Side-chain substitutions in an antibody Fv modelled against MazF

The starting design was an antibody Fv set against the mRNA interferase MazF from Brevundimonas.

Target sequence: MIAVTKGDYGKVRPAVVVQSDIYADHTSVTVAMMTTTLTELDDIRITIEPDPTNGLRDTSQVLGDRVQTVRRDRIREVIGELSPQQLTAVNRALALFLGFA

Starting design: VH: EVQLQESGPSLVKPSQTLSLTCSVTGDSDTSRARSWIRKFPGNKLEYMGYIIASGITYYHPSLKSRISITRDTSKNQYYLQLNSVTTEDTATYYCARYRFDYWGQGTSVTVSS VL: DIVLTQSPATLSVTPGDSVSLSCRASQSIDDELHWYQQKSHESPRLLIKYVSQSHSGIPSRFSGSGSGTDFTLSINSVETEDFGMYFCQQDDWFGGTFGGGTKLEIK

Modelled complex:
């Protein structure tokens, strides 16, 4: 699930919800932020091309190294979702960055 | 080569609806967002709104009660409708591709009784 | 809404001078601050994206810098074709904003 949310800078931008749907009633939501400023850290930052399903405006990266927890009321709307392959790549990037072994 | 071309009336009366068309050639990529921007006399730019690949639209809050942006992907055309215009809507109107790397030539619209 | 304040409103220079144009945001923004040039009777042209990244085909005399609320477009050795309007723009999911512009004119 991709949603748009206010980050630390007060600007609304896309983020991937990485929290299981089981915790949908939590007052907080954990997300991996997205950016259109592309980098070469391919193992922890996953490049996504825009399409009708994901709702992105332009080529973007999911930042596996920029995970944050925001209040649920900062989630402005859901704009789309990632493919299963893209979700797998994001999960691998998160595990790599967080050191799950 | 990517080209965007605005078309529509150059003169509209107050209280009427302004309707403009953006025709895109040389770019078959319909997945990128398309935007409408206007420039007022005095060189002030206003970002009016945009439409994304899913068809969802986002409008500037000051305009959201009277603006509509739509598209026809089979014609590669994007449309602006601005209701209830006043003389303060007199401007040059542009369409652009996100991230504003391609702009149309602009079309001048005067709102006058 | 984020307000972008550009200064000065008008900057008069002689070709060959180096100049800096200021854009200040009403609140801290991230790296989605962009600069455009608009000459008379032309459409805007993207110069600098993401604060400091030159767009394809833009002369190296144009550069951008800044962070937080304070951003600068620098032009080293202004050429006669550089005169015109310059706008900063921040992008936000629900609507971006443009600064009021700086007019660069010949002294």
């Amino acid at each position: 699930m991709i949603a748009v949310t206010k980050g630390d800078y007060g600007k609304v931008r896309p983020a991937v919800v990485v929290q299981s749907d089981i915790y949908a009633d939590h007052t907080s939501v954990t997300v991996a932020m997205m950016t259109t400023t592309l980098t070469e850290l391919d193992d922890i930052r996953i490049t996504i091309e825009p399409d009708p399903t994901n709702g992105l405006r332009d080529t973007s990266q999911v930042l596996g190294d920029r995970v944050q927890t925001v209040r649920r009321d900062r989630i402005r709307e859901v704009i789309g979702e990632l493919s299963p392959q893209q979700l797998t790549a994001v999960n691998r990037a998160l595990a790599l960055f967080l050191g799950f072994a | 080569e990517v080209q965007l071309q605005e078309s529509g009336p150059s003169l509209v009366k107050p209280s009427q609806t302004l309707s403009l068309t953006c025709s895109v050639t040389g770019d078959s990529d319909t997945s990128r967002a398309r935007s409408w921007i206007r420039k007022f006399p005095g060189n002030k730019l206003e970002y009016m709104g945009y439409i994304i690949a899913s068809g969802i639209t986002y409008y500037h809050p000051s305009l959201k009660s009277r603006i509509s942006i739509t598209r026809d992907t089979s014609k590669n055309q994007y449309y602006l409708q601005l209701n209830s215009v006043t003389t303060e809507d007199t401007a040059t109107y542009y369409c652009a591709r996100y991230r504003f790397d391609y702009w149309g030539q602009g079309t001048s619209v005067t709102v006058s009784s | 809404d984020i307000v972008l304040t550009q200064s000065p409103a008008t900057l008069s220079v002689t070709p060959g001078d180096s100049v800096s144009l200021s854009c200040r945001a009403s609140q801290s923004i991230d790296d989605e601050l962009h600069w455009y040039q608009q000459k008379s009777h032309e459409s805007p042209r993207l110069l600098i994206k993401y604060v400091s990244q030159s767009h394809s085909g833009i002369p190296s005399r144009f550069s951008g810098s800044g962070s937080g609320t304070d951003f600068t477009l620098s032009i080293n050795s202004v050429e006669t074709e550089d005169f015109g309007m310059y706008f900063c723009q921040q992008d936000d999911w629900f609507g971006g904003t443009f600064g009021g512009g700086t007019k660069l004119e010949i002294k």

All structures were modelled, and every binding effect is a prediction rather than a measurement. Heavy- and light-chain residues carry the prefixes H: and L:, target residues carry none, and numbering is sequential along each chain.

The heavy chain lay over the target loop from P50 to D58 and reached E77. The light chain covered the strand from K11 to P14, its neighbours, and the loop at T36 and T37. Both chains met R57. Each mutant was built on and compared with the reference, the best design up to that point.

(1) The first mutant was L:D91A/L:D92I, in CDR-L3. L:D91 had formed a salt bridge with R57 and a backbone hydrogen bond to K11, while L:D92 bonded to the V12 backbone. The prediction was, in short, far worse. No reliable pose emerged. Stripping two acids from this basic patch was a plausible cause, though their shares could not be separated.

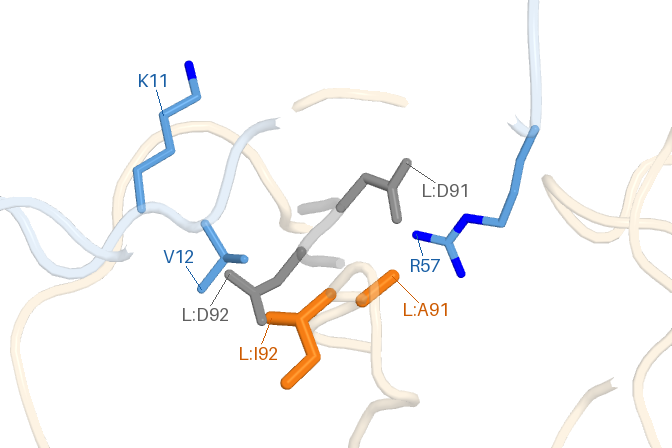
L:D91A/L:D92I near K11, V12 and R57, with old side chains gray, new ones orange and target residues blue. Dashes in these pictures mark polar contacts in a single prediction; the text goes by what most predictions agree on, which may be fewer bonds.

(2) L:Q53N/L:W93T replaced a glutamine that grazed T37 and a tryptophan that lay against V4, V12, P14, R57 and I79 and paired backbones with V12. The mutant was expected to lose much of its affinity. Its placement was uncertain; threonine was probably too small to cover that largely hydrophobic surface.

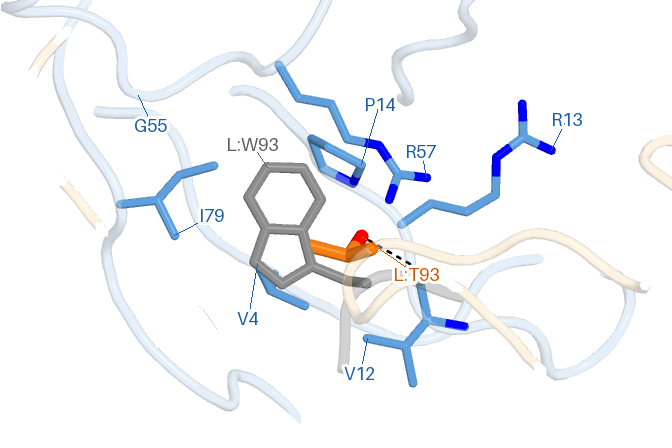
L:W93T near V4, V12, P14, R57 and I79.

(3) H:I52Q/L:D91S altered a CDR-H2 isoleucine resting on G55 and R57, along with the aspartate paired with R57. Following these substitutions, predicted binding was far weaker. The model settled on no dependable arrangement, perhaps because R57 lost nonpolar cover and a countercharge together.

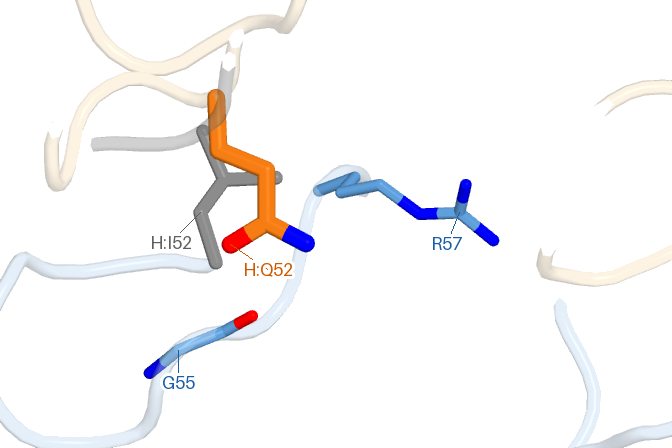
H:I52Q near G55 and R57.

(4) L:Q27N/L:I29M changed two CDR-L1 residues that brushed Y9, the glutamine also skimming G10. The modelled complex was about as stable as before. Asparagine made no lasting contact and methionine only grazed Y9 and K11, suggesting peripheral roles. Elsewhere, L:I2 met K11 and L:D31 lost its hydrogen bond to T37. The reference stood.

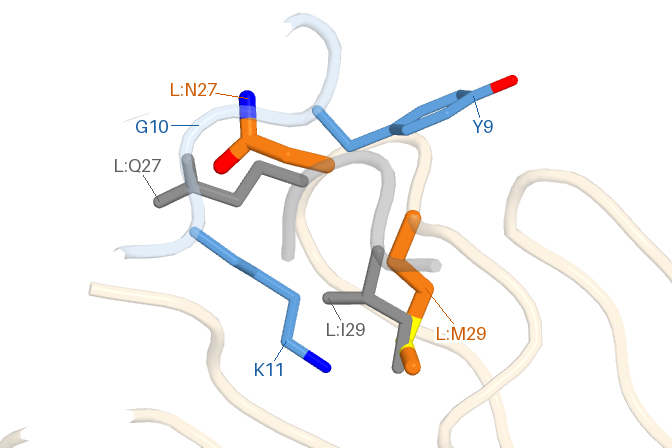
L:Q27N/L:I29M near Y9, G10 and K11.

(5) H:A33P/L:D91N changed the R57-bound aspartate and a CDR-H1 alanine that sat against R57, hydrogen-bonded backbone to backbone. Against the reference, the mutant ranked lower for predicted binding. No trustworthy pose was obtained. Proline lacks a backbone amide hydrogen and asparagine lacks charge, so either might have loosened the hold on R57.

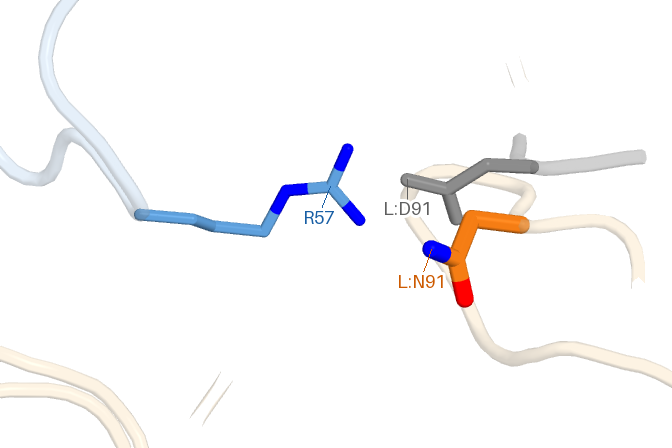
L:D91N near R57.

(6) H:A33I/L:D30M replaced the same alanine and an aspartate that touched Y9 and formed salt bridges with K11 and R13. The computed verdict was much worse. With the pose unresolved, crowding at R57 and loss of charge pairing both remained possible explanations.

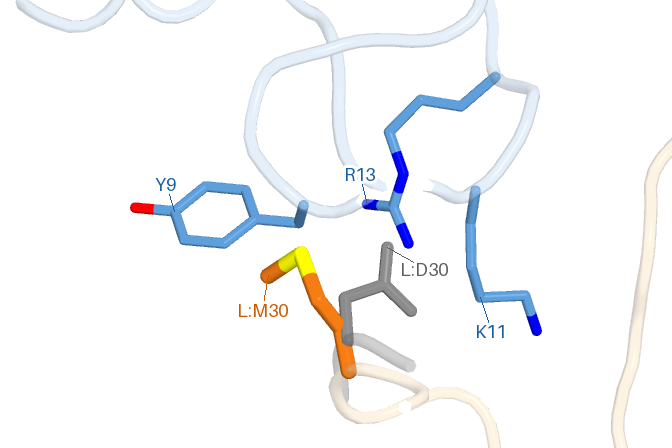
L:D30M near Y9, K11 and R13.

(7) H:I56S/L:D92A replaced an isoleucine at the fringe of E77 and the aspartate bonded to the V12 backbone. This mutant was predicted to lose affinity. It could not be placed reliably, and the contacts did not establish which substitution was responsible.

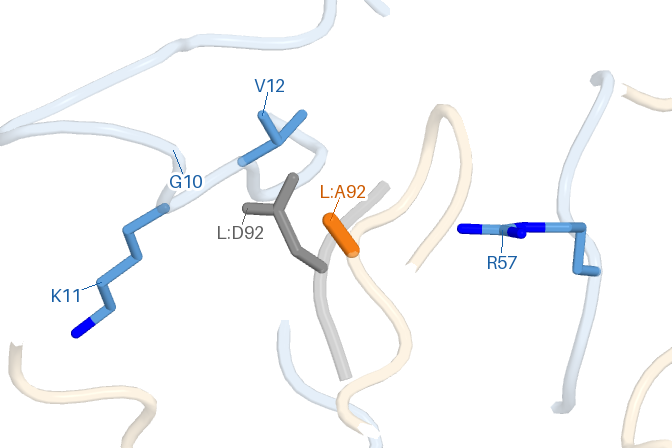
L:D92A near K11, V12 and R57.

(8) In H:S54V/H:Y98K, the original serine had rested on P52, while the CDR-H3 tyrosine lay against R57 and D58 and hydrogen-bonded to R57. With these substitutions, the Fv was expected to bind far more weakly. Its position was ill defined. Lysine may have been repelled by R57, although valine could also have contributed.

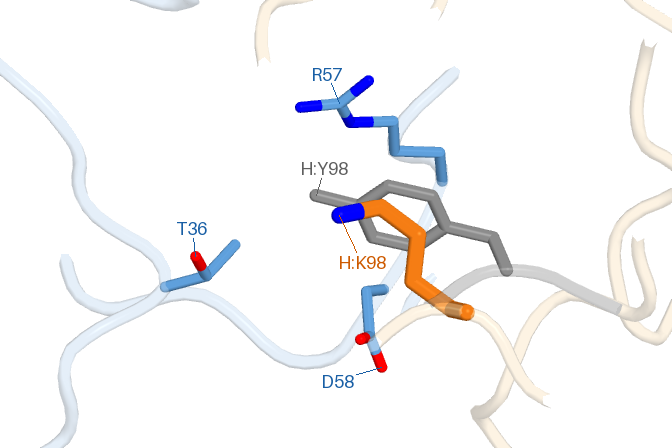
H:Y98K near T36, R57 and D58.

(9) H:R99F/L:D31E replaced an arginine salt-bridged to D58 and an aspartate hydrogen-bonded to T37. Predicted stability of the complex was roughly unchanged, and the reference was kept. Phenylalanine only skimmed D58 and glutamate found no steady partner, but L:I29 and the L:E32 backbone engaged K11. Both original interactions thus appeared dispensable or replaceable.

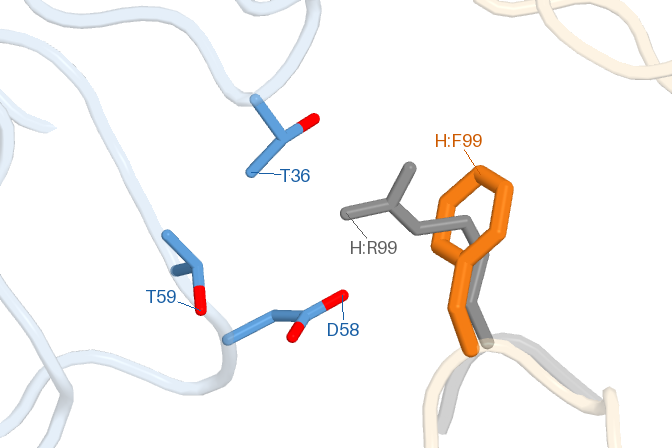
H:R99F near T36, D58 and T59.

(10) H:R99E/L:W93L altered the same arginine at D58 and the tryptophan spanning the hydrophobic patch around V12. Beside the reference, the mutant ranked far lower for modelled binding. No credible pose resulted. Glutamate may have repelled D58, and leucine, although nonpolar, probably could not match the breadth of the indole ring.

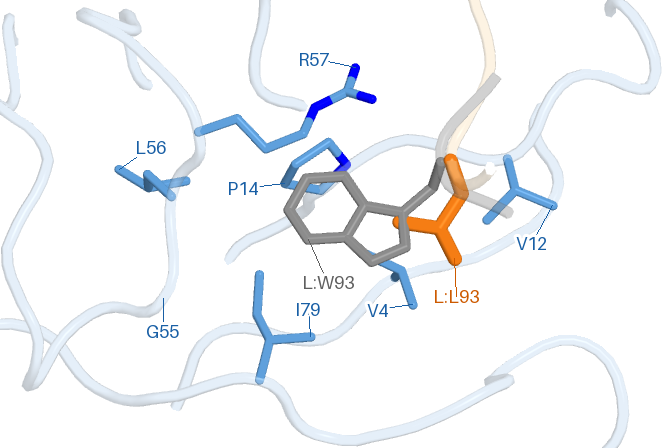
L:W93L laid onto the earlier design's pose, near V4, V12, P14, R57 and I79.

(11) H:R32K exchanged a CDR-H1 arginine that formed a salt bridge with D58. In a word, the prediction was neutral. Lysine kept the bridge and also lay against D58, suggesting that either cation served. The substitution was not retained.

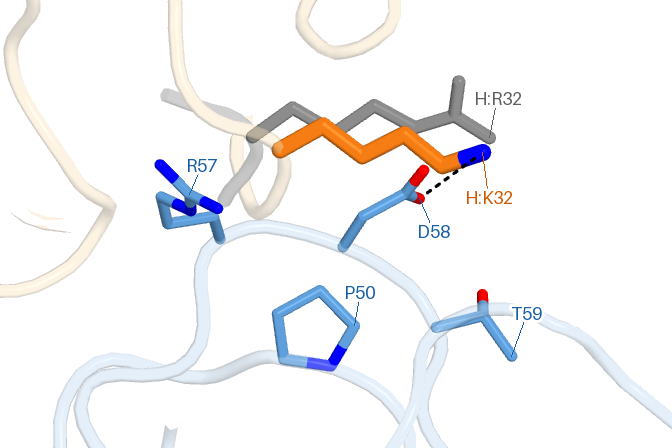
H:R32K near P50, R57 and D58.

(12) H:S31G/L:I29V shortened a serine resting on P50 and the isoleucine brushing Y9. The mutant was predicted to gain affinity and became the reference. Glycine lightly touched P50, D51, L56 and R57, and valine grazed K11. H:R32 settled against D58 and L:Q90 bonded to K11, but L:D30 lost its K11 bridge and H:D29 approached the like-charged E49. These mixed shifts offered no clear explanation.

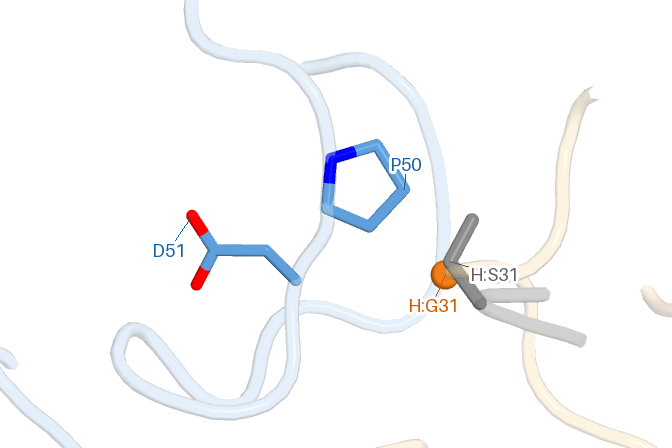
H:S31G near P50 and D51.

(13) L:F94Y added a hydroxyl to a CDR-L3 ring that lay against V12 and R76. Following this substitution, modelled binding was stronger, and it was carried forward. Tyrosine kept both contacts and reached E77 with a hydrogen bond, the likely source of the gain. L:D92 also bonded to the V12 backbone and H:D29 left E49, while H:R32 eased away from D58.

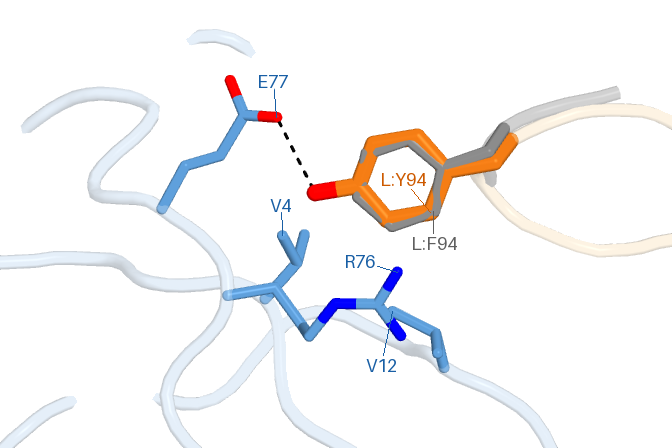
L:F94Y near V12, R76 and E77.

(14) H:Y98S/L:D31K replaced the tyrosine at R57 and D58 and an aspartate that by then formed a salt bridge with R13. The resulting complex was expected to be about equally stable, leaving the reference in place. Lysine had no persistent contact, but serine hydrogen-bonded to D58 and the R57 backbone. Together with H:R32 and H:R99 closing on D58 and L:W93 pairing backbones with V12, this may have offset the losses.

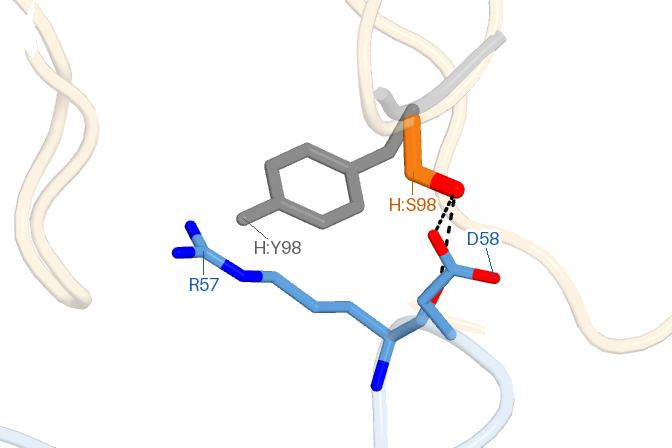
H:Y98S near R57 and D58.

(15) H:I56R/H:Y98I changed an isoleucine then lacking steady contact and the tyrosine hydrogen-bonded to R57. Benchmarked against the reference, the mutant ranked higher for predicted binding and replaced it. Arginine formed a salt bridge with E77, bonded to the V78 backbone and lay along I79. The new isoleucine stayed against R57 and D58 without the hydrogen bond. L:D92 lost its V12 bond, and H:D29 again neared E49. The arginine's reach offered a plausible explanation, but neither substitution was tested alone.

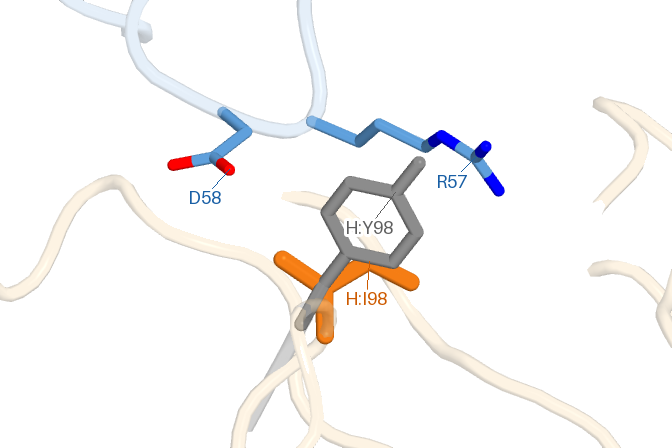
H:Y98I near R57 and D58.

(16) L:E32D shortened a CDR-L1 glutamate lying against K11. The computed effect was essentially neutral, and it was not adopted. Aspartate kept the contact and added a salt bridge with K11, whose benefit may have been cancelled by the cost of shedding water.

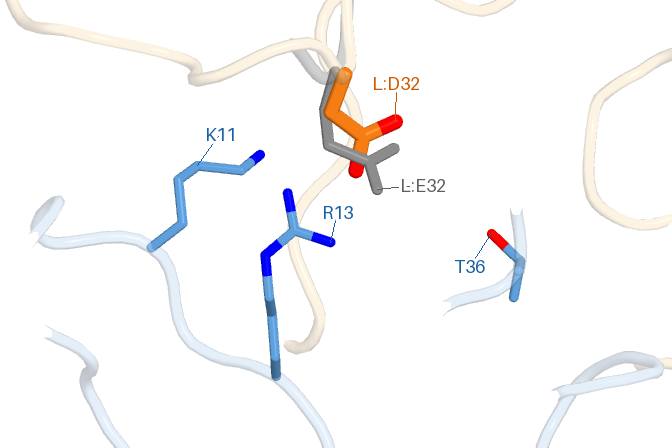
L:E32D near K11, R13 and T36.

(17) L:D92G removed the side chain of a residue then bonded to R57 through its backbone. The mutant was predicted to keep roughly the affinity of the reference, which was retained. Glycine preserved that bond, although L:W93 slipped off V12. The carboxylate therefore seemed unnecessary in this background.

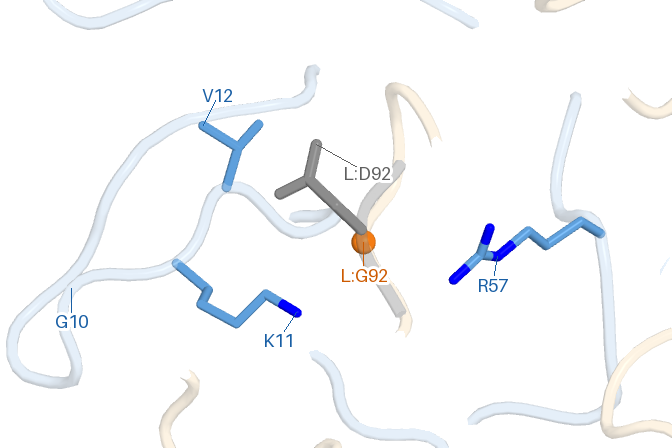
L:D92G near K11, V12 and R57.

(18) H:A33G/H:A53V changed the alanine against R57 and a CDR-H2 alanine resting on D51 and P52. After these substitutions, predicted binding was weaker, and both were discarded. Valine kept the old contacts, whereas glycine kept the backbone bond to R57 but lost the packing. H:I52 left G55 and H:R99 shifted from T36 towards D58. Looser packing along the loop may have outweighed a renewed L:W93 backbone bond to V12 and the withdrawal of H:D29 from E49.

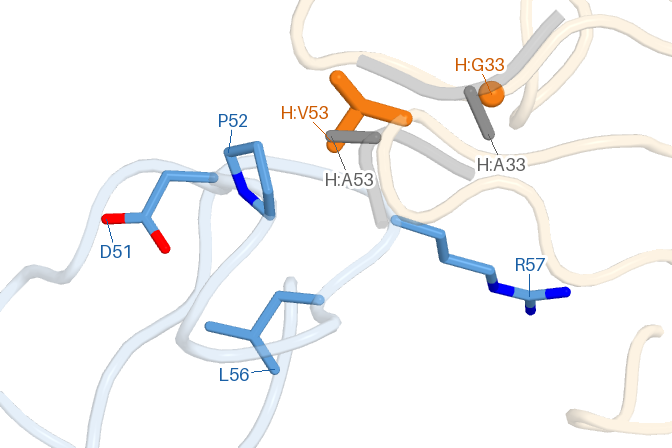
H:A33G/H:A53V near D51, P52 and R57.

The best design overall was mutant 15, carrying H:S31G/H:I56R/H:Y98I/L:I29V/L:F94Y. It ranked far above the start for predicted binding, with moderate confidence in its modelled interface.

Final design: VH: EVQLQESGPSLVKPSQTLSLTCSVTGDSDTGRARSWIRKFPGNKLEYMGYIIASGRTYYHPSLKSRISITRDTSKNQYYLQLNSVTTEDTATYYCARIRFDYWGQGTSVTVSS VL: DIVLTQSPATLSVTPGDSVSLSCRASQSVDDELHWYQQKSHESPRLLIKYVSQSHSGIPSRFSGSGSGTDFTLSINSVETEDFGMYFCQQDDWYGGTFGGGTKLEIK

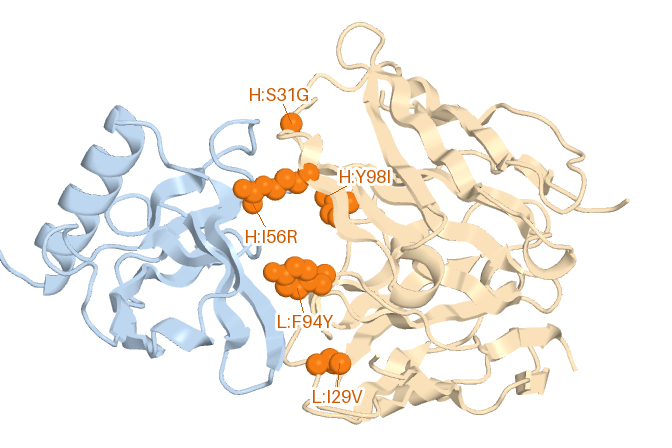
The whole final complex, with the target pale blue, the binder pale orange and side chains that differ from the start as orange spheres.

Taken together, the predictions favored enclosing R57 with an acid at L:91, alanine at H:33, and the retained H:Y50 and H:I52. They also favored tryptophan at L:93 over the patch formed by V4, V12, P14 and I79, and an acid at L:30 facing R13. Every mutant altering H:33, H:52, L:30, L:91 or L:93 fared worse, though each carried a second substitution.

At E77, the predictions favored tyrosine at L:94, the only isolated gain, and arginine at H:56, which arrived with isoleucine at H:98. D58 accepted either arginine or lysine at H:32, while L:92 tolerated glycine and H:98 did not need an aromatic ring. The changes they suggested avoiding were neutralizing L:91, shrinking L:93, resizing H:33, and placing like charges together, as with lysine at H:98 beside R57 or glutamate at H:99 beside D58.